# Fitting a nanobody to a Streptomyces nuclear transport factor 2 family protein

The site on this nuclear transport factor 2 family protein from Streptomyces poses a mixed chemical problem. Charged groups, threonine hydroxyls and small hydrophobic side chains lie close together across helices, strands and loops. A binder has to cover nonpolar surface while compensating any polar groups that it takes out of water.

Target sequence: MSIAEINTKVALSLLDAFTEGNVDRIVSLLADDATWWAAGSIPGVSGSRTKAEVATAVAGMADLSVTGTLPTTIHRTIAQGDLVAIEASTDARFTNGRAYQNQYMFLIRVRDGEIVEVKEYMDTELARATFLG

Starting nanobody sequence: QVQLVESGGGLVQAGGSLRLSCAASGFTFSDYNKYWYRQAPGKEREWVAAIVYKTGRTRYADSVKGRFTISRDNAKNTVYLQMNSLKPEDTAVYYCNVDGNTRDTPTTEYWGQGTQVTVSA

In silico complex, binder last:
Amino acid sequence: MSIAEINTKVALSLLDAFTEGNVDRIVSLLADDATWWAAGSIPGVSGSRTKAEVATAVAGMADLSVTGTLPTTIHRTIAQGDLVAIEASTDARFTNGRAYQNQYMFLIRVRDGEIVEVKEYMDTELARATFLG
Amino acid sequence: QVQLVESGGGLVQAGGSLRLSCAASGFTFSDYNKYWYRQAPGKEREWVAAIVYKTGRTRYADSVKGRFTISRDNAKNTVYLQMNSLKPEDTAVYYCNVDGNTRDTPTTEYWGQGTQVTVSA
Repeated sequence: MSIAEINTKVALSLLDAFTEGNVDRIVSLLADDATWWAAGSIPGVSGSRTKAEVATAVAGMADLSVTGTLPTTIHRTIAQGDLVAIEASTDARFTNGRAYQNQYMFLIRVRDGEIVEVKEYMDTELARATFLG
Repeated sequence: QVQLVESGGGLVQAGGSLRLSCAASGFTFSDYNKYWYRQAPGKEREWVAAIVYKTGRTRYADSVKGRFTISRDNAKNTVYLQMNSLKPEDTAVYYCNVDGNTRDTPTTEYWGQGTQVTVSA
């Protein structure tokens, strides 16, 4: 198995954990000094997070969903070196009656079987309207 | 082809119990999340309960917690809603609903036609 294939499996495991609502698994895939950045200017949502801050944010997001999960469909992956790009979408139902149907690009850096950096890009207006509107 | 058929509705006095069933066919039942929704006259349809396909985790709307229980039997392709301590406010058409949203499966949603529950004071 090539290093690109190994890194892709690690990165896809992160999205599997979101689909399952497995907060502990999400956190365990991150290196201790990992950073997670979300695009946009959404108060309380956008910007960089540490591993500990990710754990808090993911637990809070799971509570918004009627299933406690954020189901993610993978459309394609591209890997080169230590980077994996994943095109994905989510379709979740929130307890307030809103649907959250967003499209994502994740750029994930993997080193030594651990995720050291995540950048997530999405429709930021949809995200703002869903979480703050 | 795809069918969701609710049954078990009816008229019941306040404090009573009913068990709703939803029999499914035409798709891989075990790969779908199962939900109950309800719609009272003049109101928007609201979520009542969910059971996650993979884990069996259950979640409930605050208005029904402790009184209603969702369950499933994958061998019988059936999802249930046990409704105890019924109140007049629970009067509604109850809908079975499923969706398939796994990593490998595009979002697909099906609805039943509903079953009436009427709770008299």

All structures here, and all verdicts on whether a substitution strengthens, weakens or maintains binding, are computed rather than measured. Numbering runs sequentially along each chain and follows no antibody scheme. Each mutant is built on and compared with the reference, meaning the best design so far, which at first is the starting nanobody.

## Y35F

Y35F, in CDR1, is predicted to be damaging. In the reference, the tyrosine rests against target V66, T67 and R93, whereas the mutant cannot be placed reliably on the target. Phenylalanine keeps the ring and lacks only the hydroxyl, which suggests that this polar group matters, although no specific hydrogen bond accounts for it.

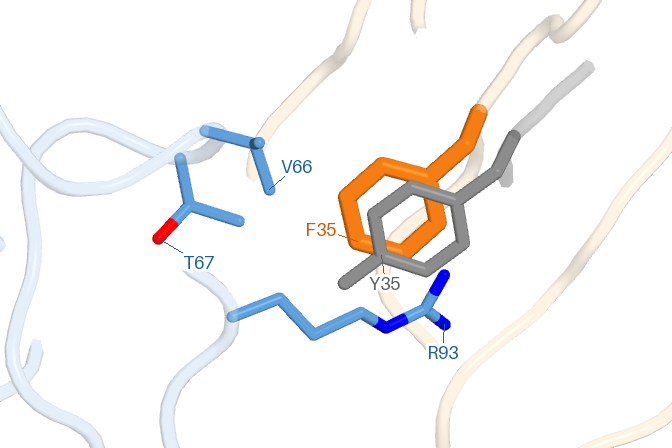
Y35F, with the old side chain in gray, the new one in orange, and target V66, T67 and R93 in blue. Dashes in these pictures mark polar contacts in a single prediction; the description keeps to bonds found in a majority of the models.

## V98M

The CDR3 substitution V98M is predicted to be tolerated. Valine only grazes target R93, and methionine finds no lasting partner. There seems to be little interaction to lose here, and the longer side chain adds none, so the reference keeps valine.

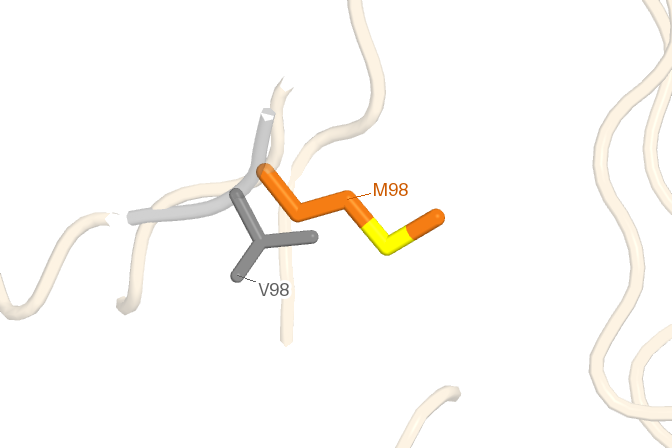
V98M, with no target residue near enough to draw.

## N101M

N101M, also in CDR3, is expected to reduce affinity. The asparagine lies against target P71, and with methionine no dependable binding geometry emerges. A hydrophobic side chain might seem a natural neighbor for proline, but the position may need the shorter, polar amide.

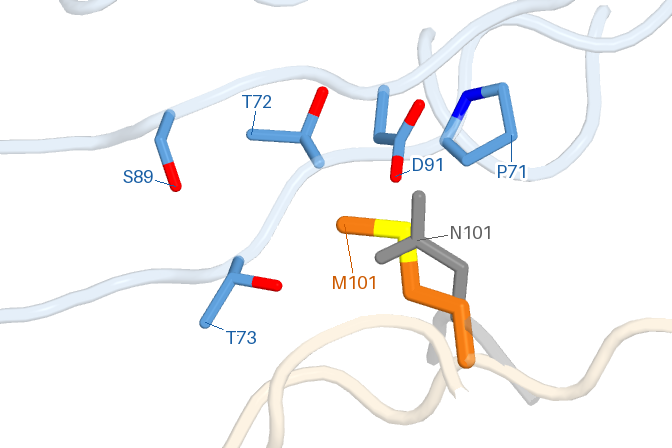
N101M beside target P71, T72, T73, S89 and D91.

## T102F

At the next CDR3 position, T102F is predicted to be damaging. Threonine makes only glancing contact with target T73, and the mutant's placement is uncertain. So slight a contact hardly explains the loss, though the loop may depend on threonine for its shape.

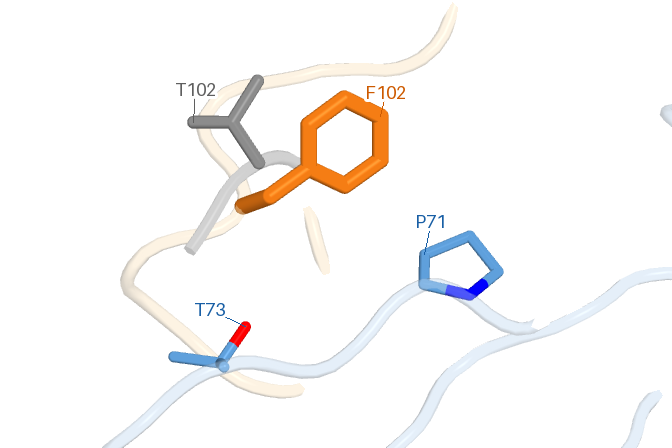
T102F laid onto the earlier design's pose, with target P71 and T73.

## D99R

Reversing a CDR3 charge with D99R is expected to reduce affinity sharply. The aspartate forms a salt bridge with target R93, while the mutant has no convincing bound arrangement. Arginine removes the negative partner and brings a bulky positive group toward another one, a likely source of repulsion.

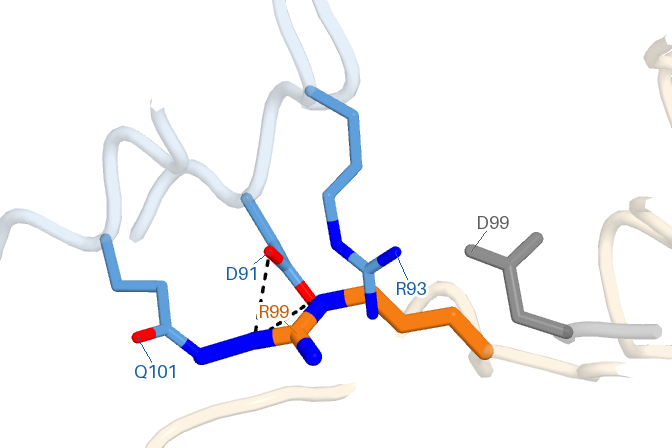
D99R with target D91, R93 and Q101.

## T108I

T108I, further along CDR3, is predicted to be damaging. The threonine has no persistent contact with the target, yet the isoleucine mutant lacks a well-defined binding mode. The contacts do not explain this result, and an effect on loop conformation is only a possibility.

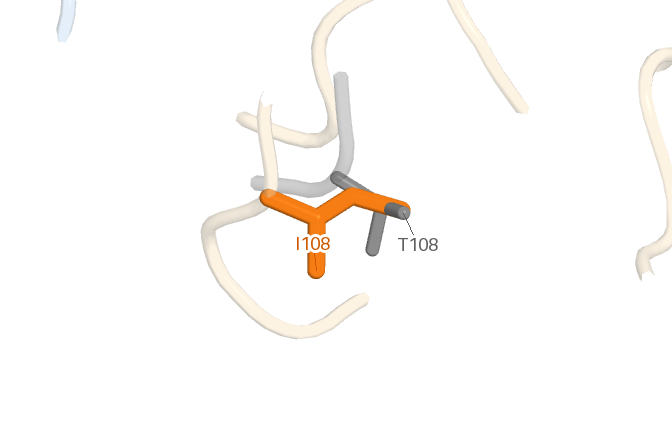
T108I, with no target residue within drawing distance.

## Y53R

In CDR2, Y53R is expected to enhance affinity greatly. Tyrosine has no stable target contact, and arginine merely brushes target T19, so most of the change appears elsewhere. Binder R57 and N101 gain hydrogen bonds to the backbone of target T67 and T72, respectively. Binder R103 settles against target L12, while binder R59 loses its contact with target G68.

The benefit therefore looks indirect: a flexible, charged side chain in place of the ring may let the nanobody seat itself better. This mutant becomes the reference.

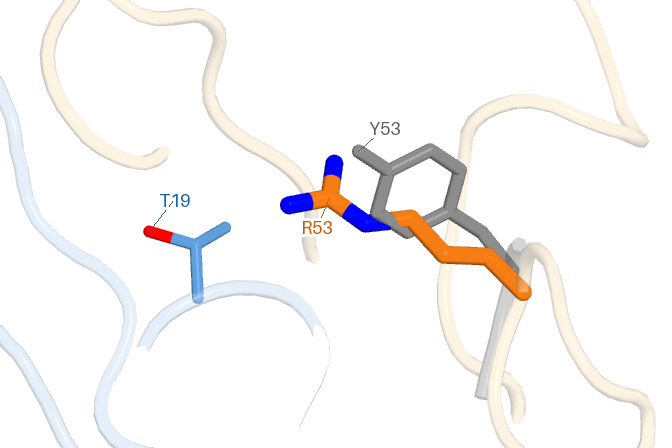
Y53R next to target T19.

## T102D

On the new reference, T102D in CDR3 is predicted to be severely damaging. Threonine skims target T72 and T73, whereas aspartate holds no steady contact. Packing is also lost between binder D99 and target R93, and between binder T107 and target D91. These more distant losses support the idea that threonine helps to arrange the loop.

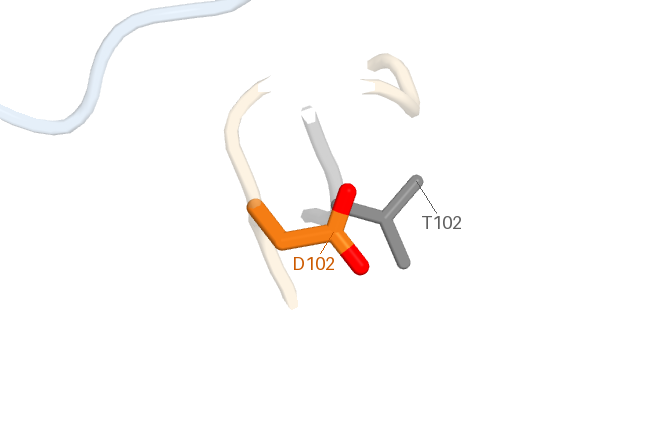
T102D, with no target residue close enough to show.

## N101D

A large drop in affinity is expected for N101D. In the current reference, this CDR3 asparagine hydrogen-bonds to target T73 and to the backbone of target T72, and aspartate keeps neither bond. Binder R103 also loses its packing against target L12 and I74, and the backbone of binder T105 loses its hydrogen bond to target T73. Binder R59 regains contact with target G68.

Aspartate is almost the same size as asparagine, so its charge, or its lack of a side-chain hydrogen-bond donor, is the probable cause.

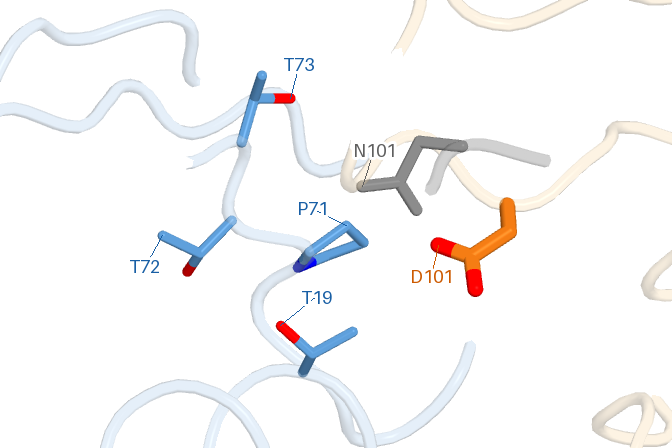
N101D among target T19, P71, T72 and T73.

## R59T

The CDR2 substitution R59T is predicted to be highly damaging. Arginine lies along target V66 and T67 and hydrogen-bonds to the backbone of target A62 and S65. With threonine, the complex cannot be modelled with confidence. The short side chain presumably cannot span this stretch to reach the backbone carbonyls.

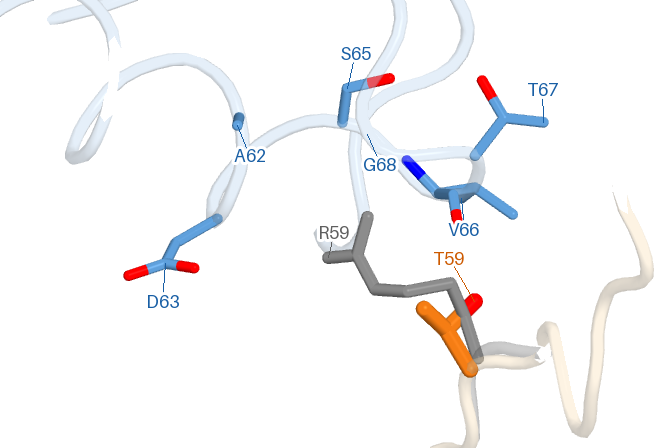
R59T laid onto the earlier design's pose, with target A62, D63, S65, V66, T67 and G68.

## T102I

Back in CDR3, T102I is expected to reduce affinity greatly. Isoleucine skims target T72 and T73 just as threonine does, but its neighbors change. Binder N101 trades its hydrogen bonds to those residues for contact with target P71, and binder D99 stops packing against target R93. New packing between binder R103 and target D16 does not compensate.

Isoleucine retains threonine's branching, so that feature alone is insufficient. With phenylalanine and aspartate also unfavorable, the loop seems to prefer a small, neutral, polar residue here.

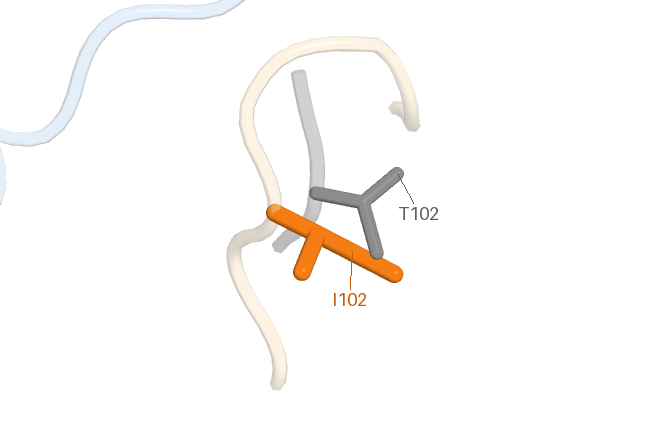
T102I, with no target residue near enough to appear.

## D104Y

D104Y, in CDR3, is predicted to be advantageous. Aspartate makes only marginal contact with target T73 and I74, whereas tyrosine packs against I74. An aromatic ring is a better partner for isoleucine than a carboxylate is, so covering this hydrophobic spot plausibly explains the gain. The reference now carries Y53R and D104Y.

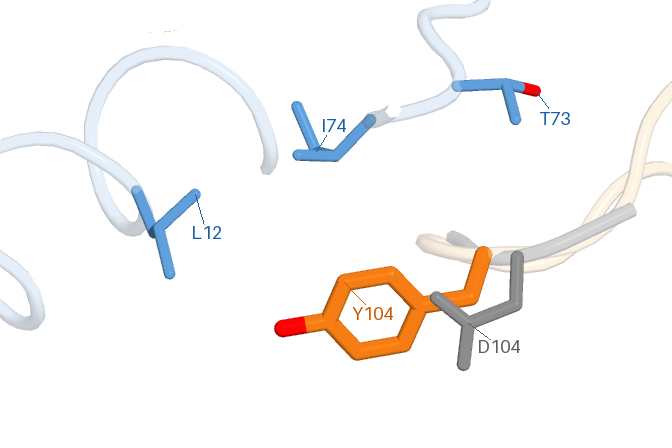
D104Y with target L12, T73 and I74.

## T105S

At the adjacent CDR3 position, T105S is predicted to be tolerated. Threonine and serine both hydrogen-bond to target T73 through their own backbone, so the missing methyl group appears to matter little. The reference is unchanged.

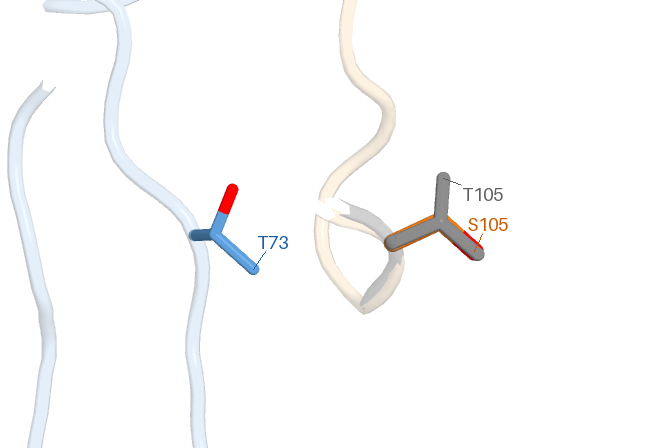
T105S beside target T73.

## D99S

Reduced affinity is expected for D99S in CDR3. Aspartate both packs against target R93 and forms a salt bridge with it, while serine scarcely reaches it. A small, neutral side chain would avoid the repulsion suspected for arginine, but it still gives up the charge pairing.

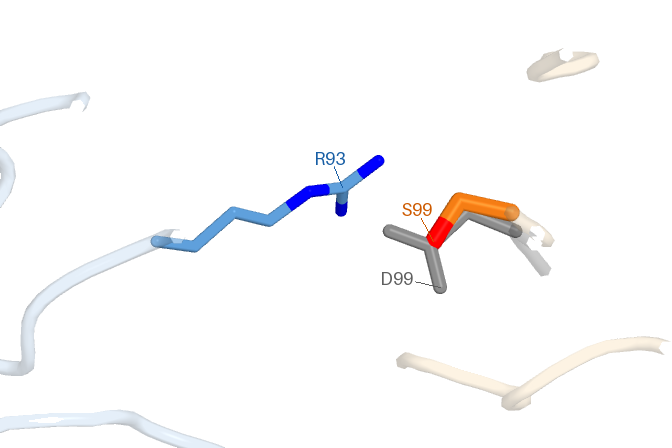
D99S beside target R93.

## T105Y

T105Y is expected to leave affinity about the same, and it is not carried forward. The backbone hydrogen bond from this CDR3 residue to target T73 persists. Since serine and tyrosine are both accepted despite their different sizes, the position seems to contribute mainly through its main chain.

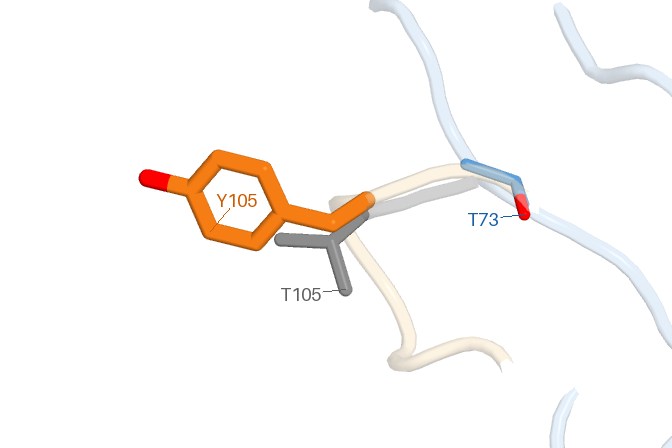
T105Y next to target T73.

## N101G

Removing a CDR3 side chain with N101G is predicted to be severely damaging. The asparagine's hydrogen bonds to target T73 and the T72 backbone vanish, and glycine makes no lasting contact. Binder D99 loses its packing against target R93, and binder T107 loses its hydrogen bond to target D91. Target E20 gains contact with binder V52 and a backbone hydrogen bond with binder T55, without offsetting the damage.

Methionine, aspartate and glycine all fall short, which points to a need for the neutral amide itself.

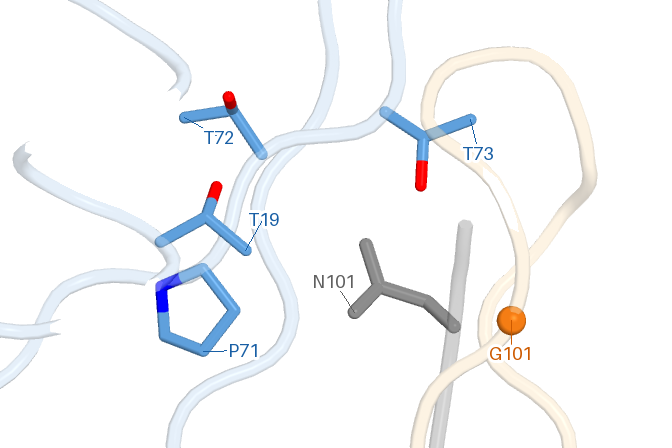
N101G with target T19, P71, T72 and T73.

## D99I

The CDR3 mutant D99I is expected to have much lower affinity. Isoleucine still lies against target R93 but cannot form the salt bridge. That arginine also loses its packing with binder Y35 and its hydrogen bonds with binder Y37 and N97. Taken with the arginine and serine mutants, this suggests that the carboxylate both pairs with target R93 and helps position it for its other partners.

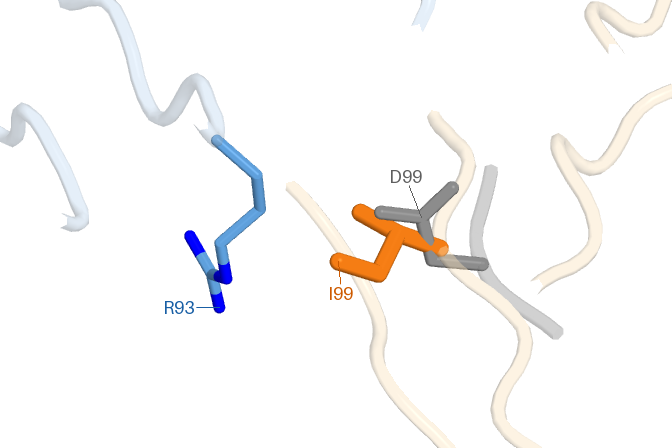
D99I next to target R93.

## R59L

In CDR2, R59L is predicted to be strongly damaging. The reference arginine hydrogen-bonds to the backbone of target S65 and rests on target V66 and T67, while the mutant yields no trustworthy complex. Leucine offers nonpolar surface but no side-chain donor, and threonine offers a donor with little reach. The position probably needs length and hydrogen bonding together.

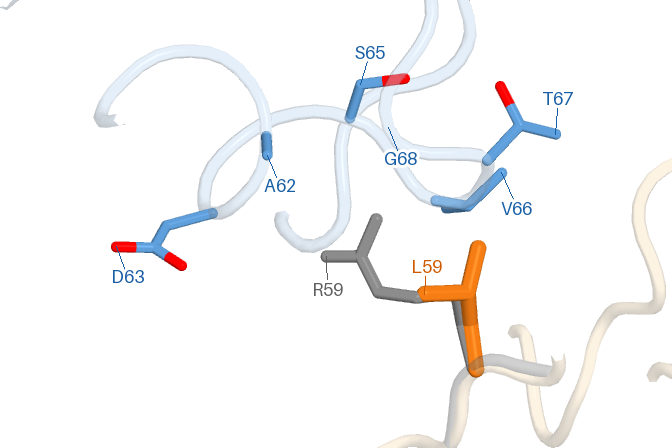
R59L laid onto the earlier design's pose, with target A62, D63, S65, V66, T67 and G68.

## The resulting design: Y53R and D104Y

The best design overall carries Y53R and D104Y. It is predicted to bind far better than the starting nanobody, and its interface is modelled with confidence.

Final sequence: QVQLVESGGGLVQAGGSLRLSCAASGFTFSDYNKYWYRQAPGKEREWVAAIVRKTGRTRYADSVKGRFTISRDNAKNTVYLQMNSLKPEDTAVYYCNVDGNTRYTPTTEYWGQGTQVTVSA

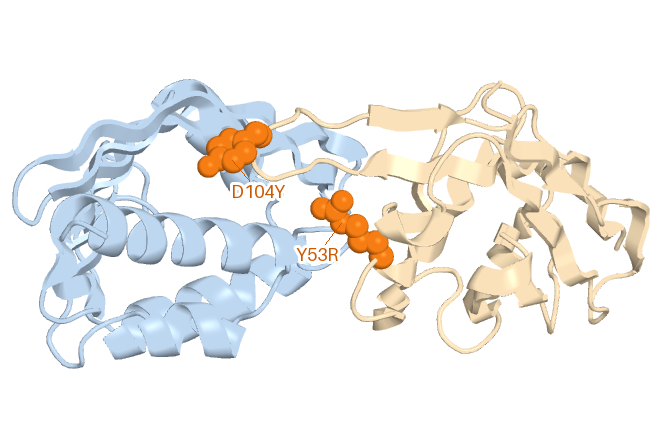
The whole final complex, with the target in pale blue, the binder in pale orange, and the side chains changed by Y53R and D104Y as orange spheres.

## What this target wants from a binder

The predictions favor surrounding target R93 with acidic and polar partners. Binder D99 and E109 supply salt bridges, Y37 and N97 supply hydrogen bonds, and Y35 adds a ring that fares better with its hydroxyl. At the target loop spanning S65 to T67, they favor a long hydrogen-bond donor, binder R59, alongside packing from binder Y35, W47 and V52.

Along the target strand from T72 to I74, the preference is for a neutral amide at binder position 101, threonine at 102 and tyrosine over aspartate at 104. Binder R103 pairs with target D16 and covers target L12 and I74, while binder T107 hydrogen-bonds to target D91, though neither position is tested by substitution. Arginine is favored over tyrosine at binder position 53 despite little direct contact, and positions 98 and 105 accept the replacements tried.

The predictions argue against removing the binder's negative charge at 99, shortening R59, replacing the amide at 101, or assuming that residues with little target contact, such as binder T102 and T108, are free to change.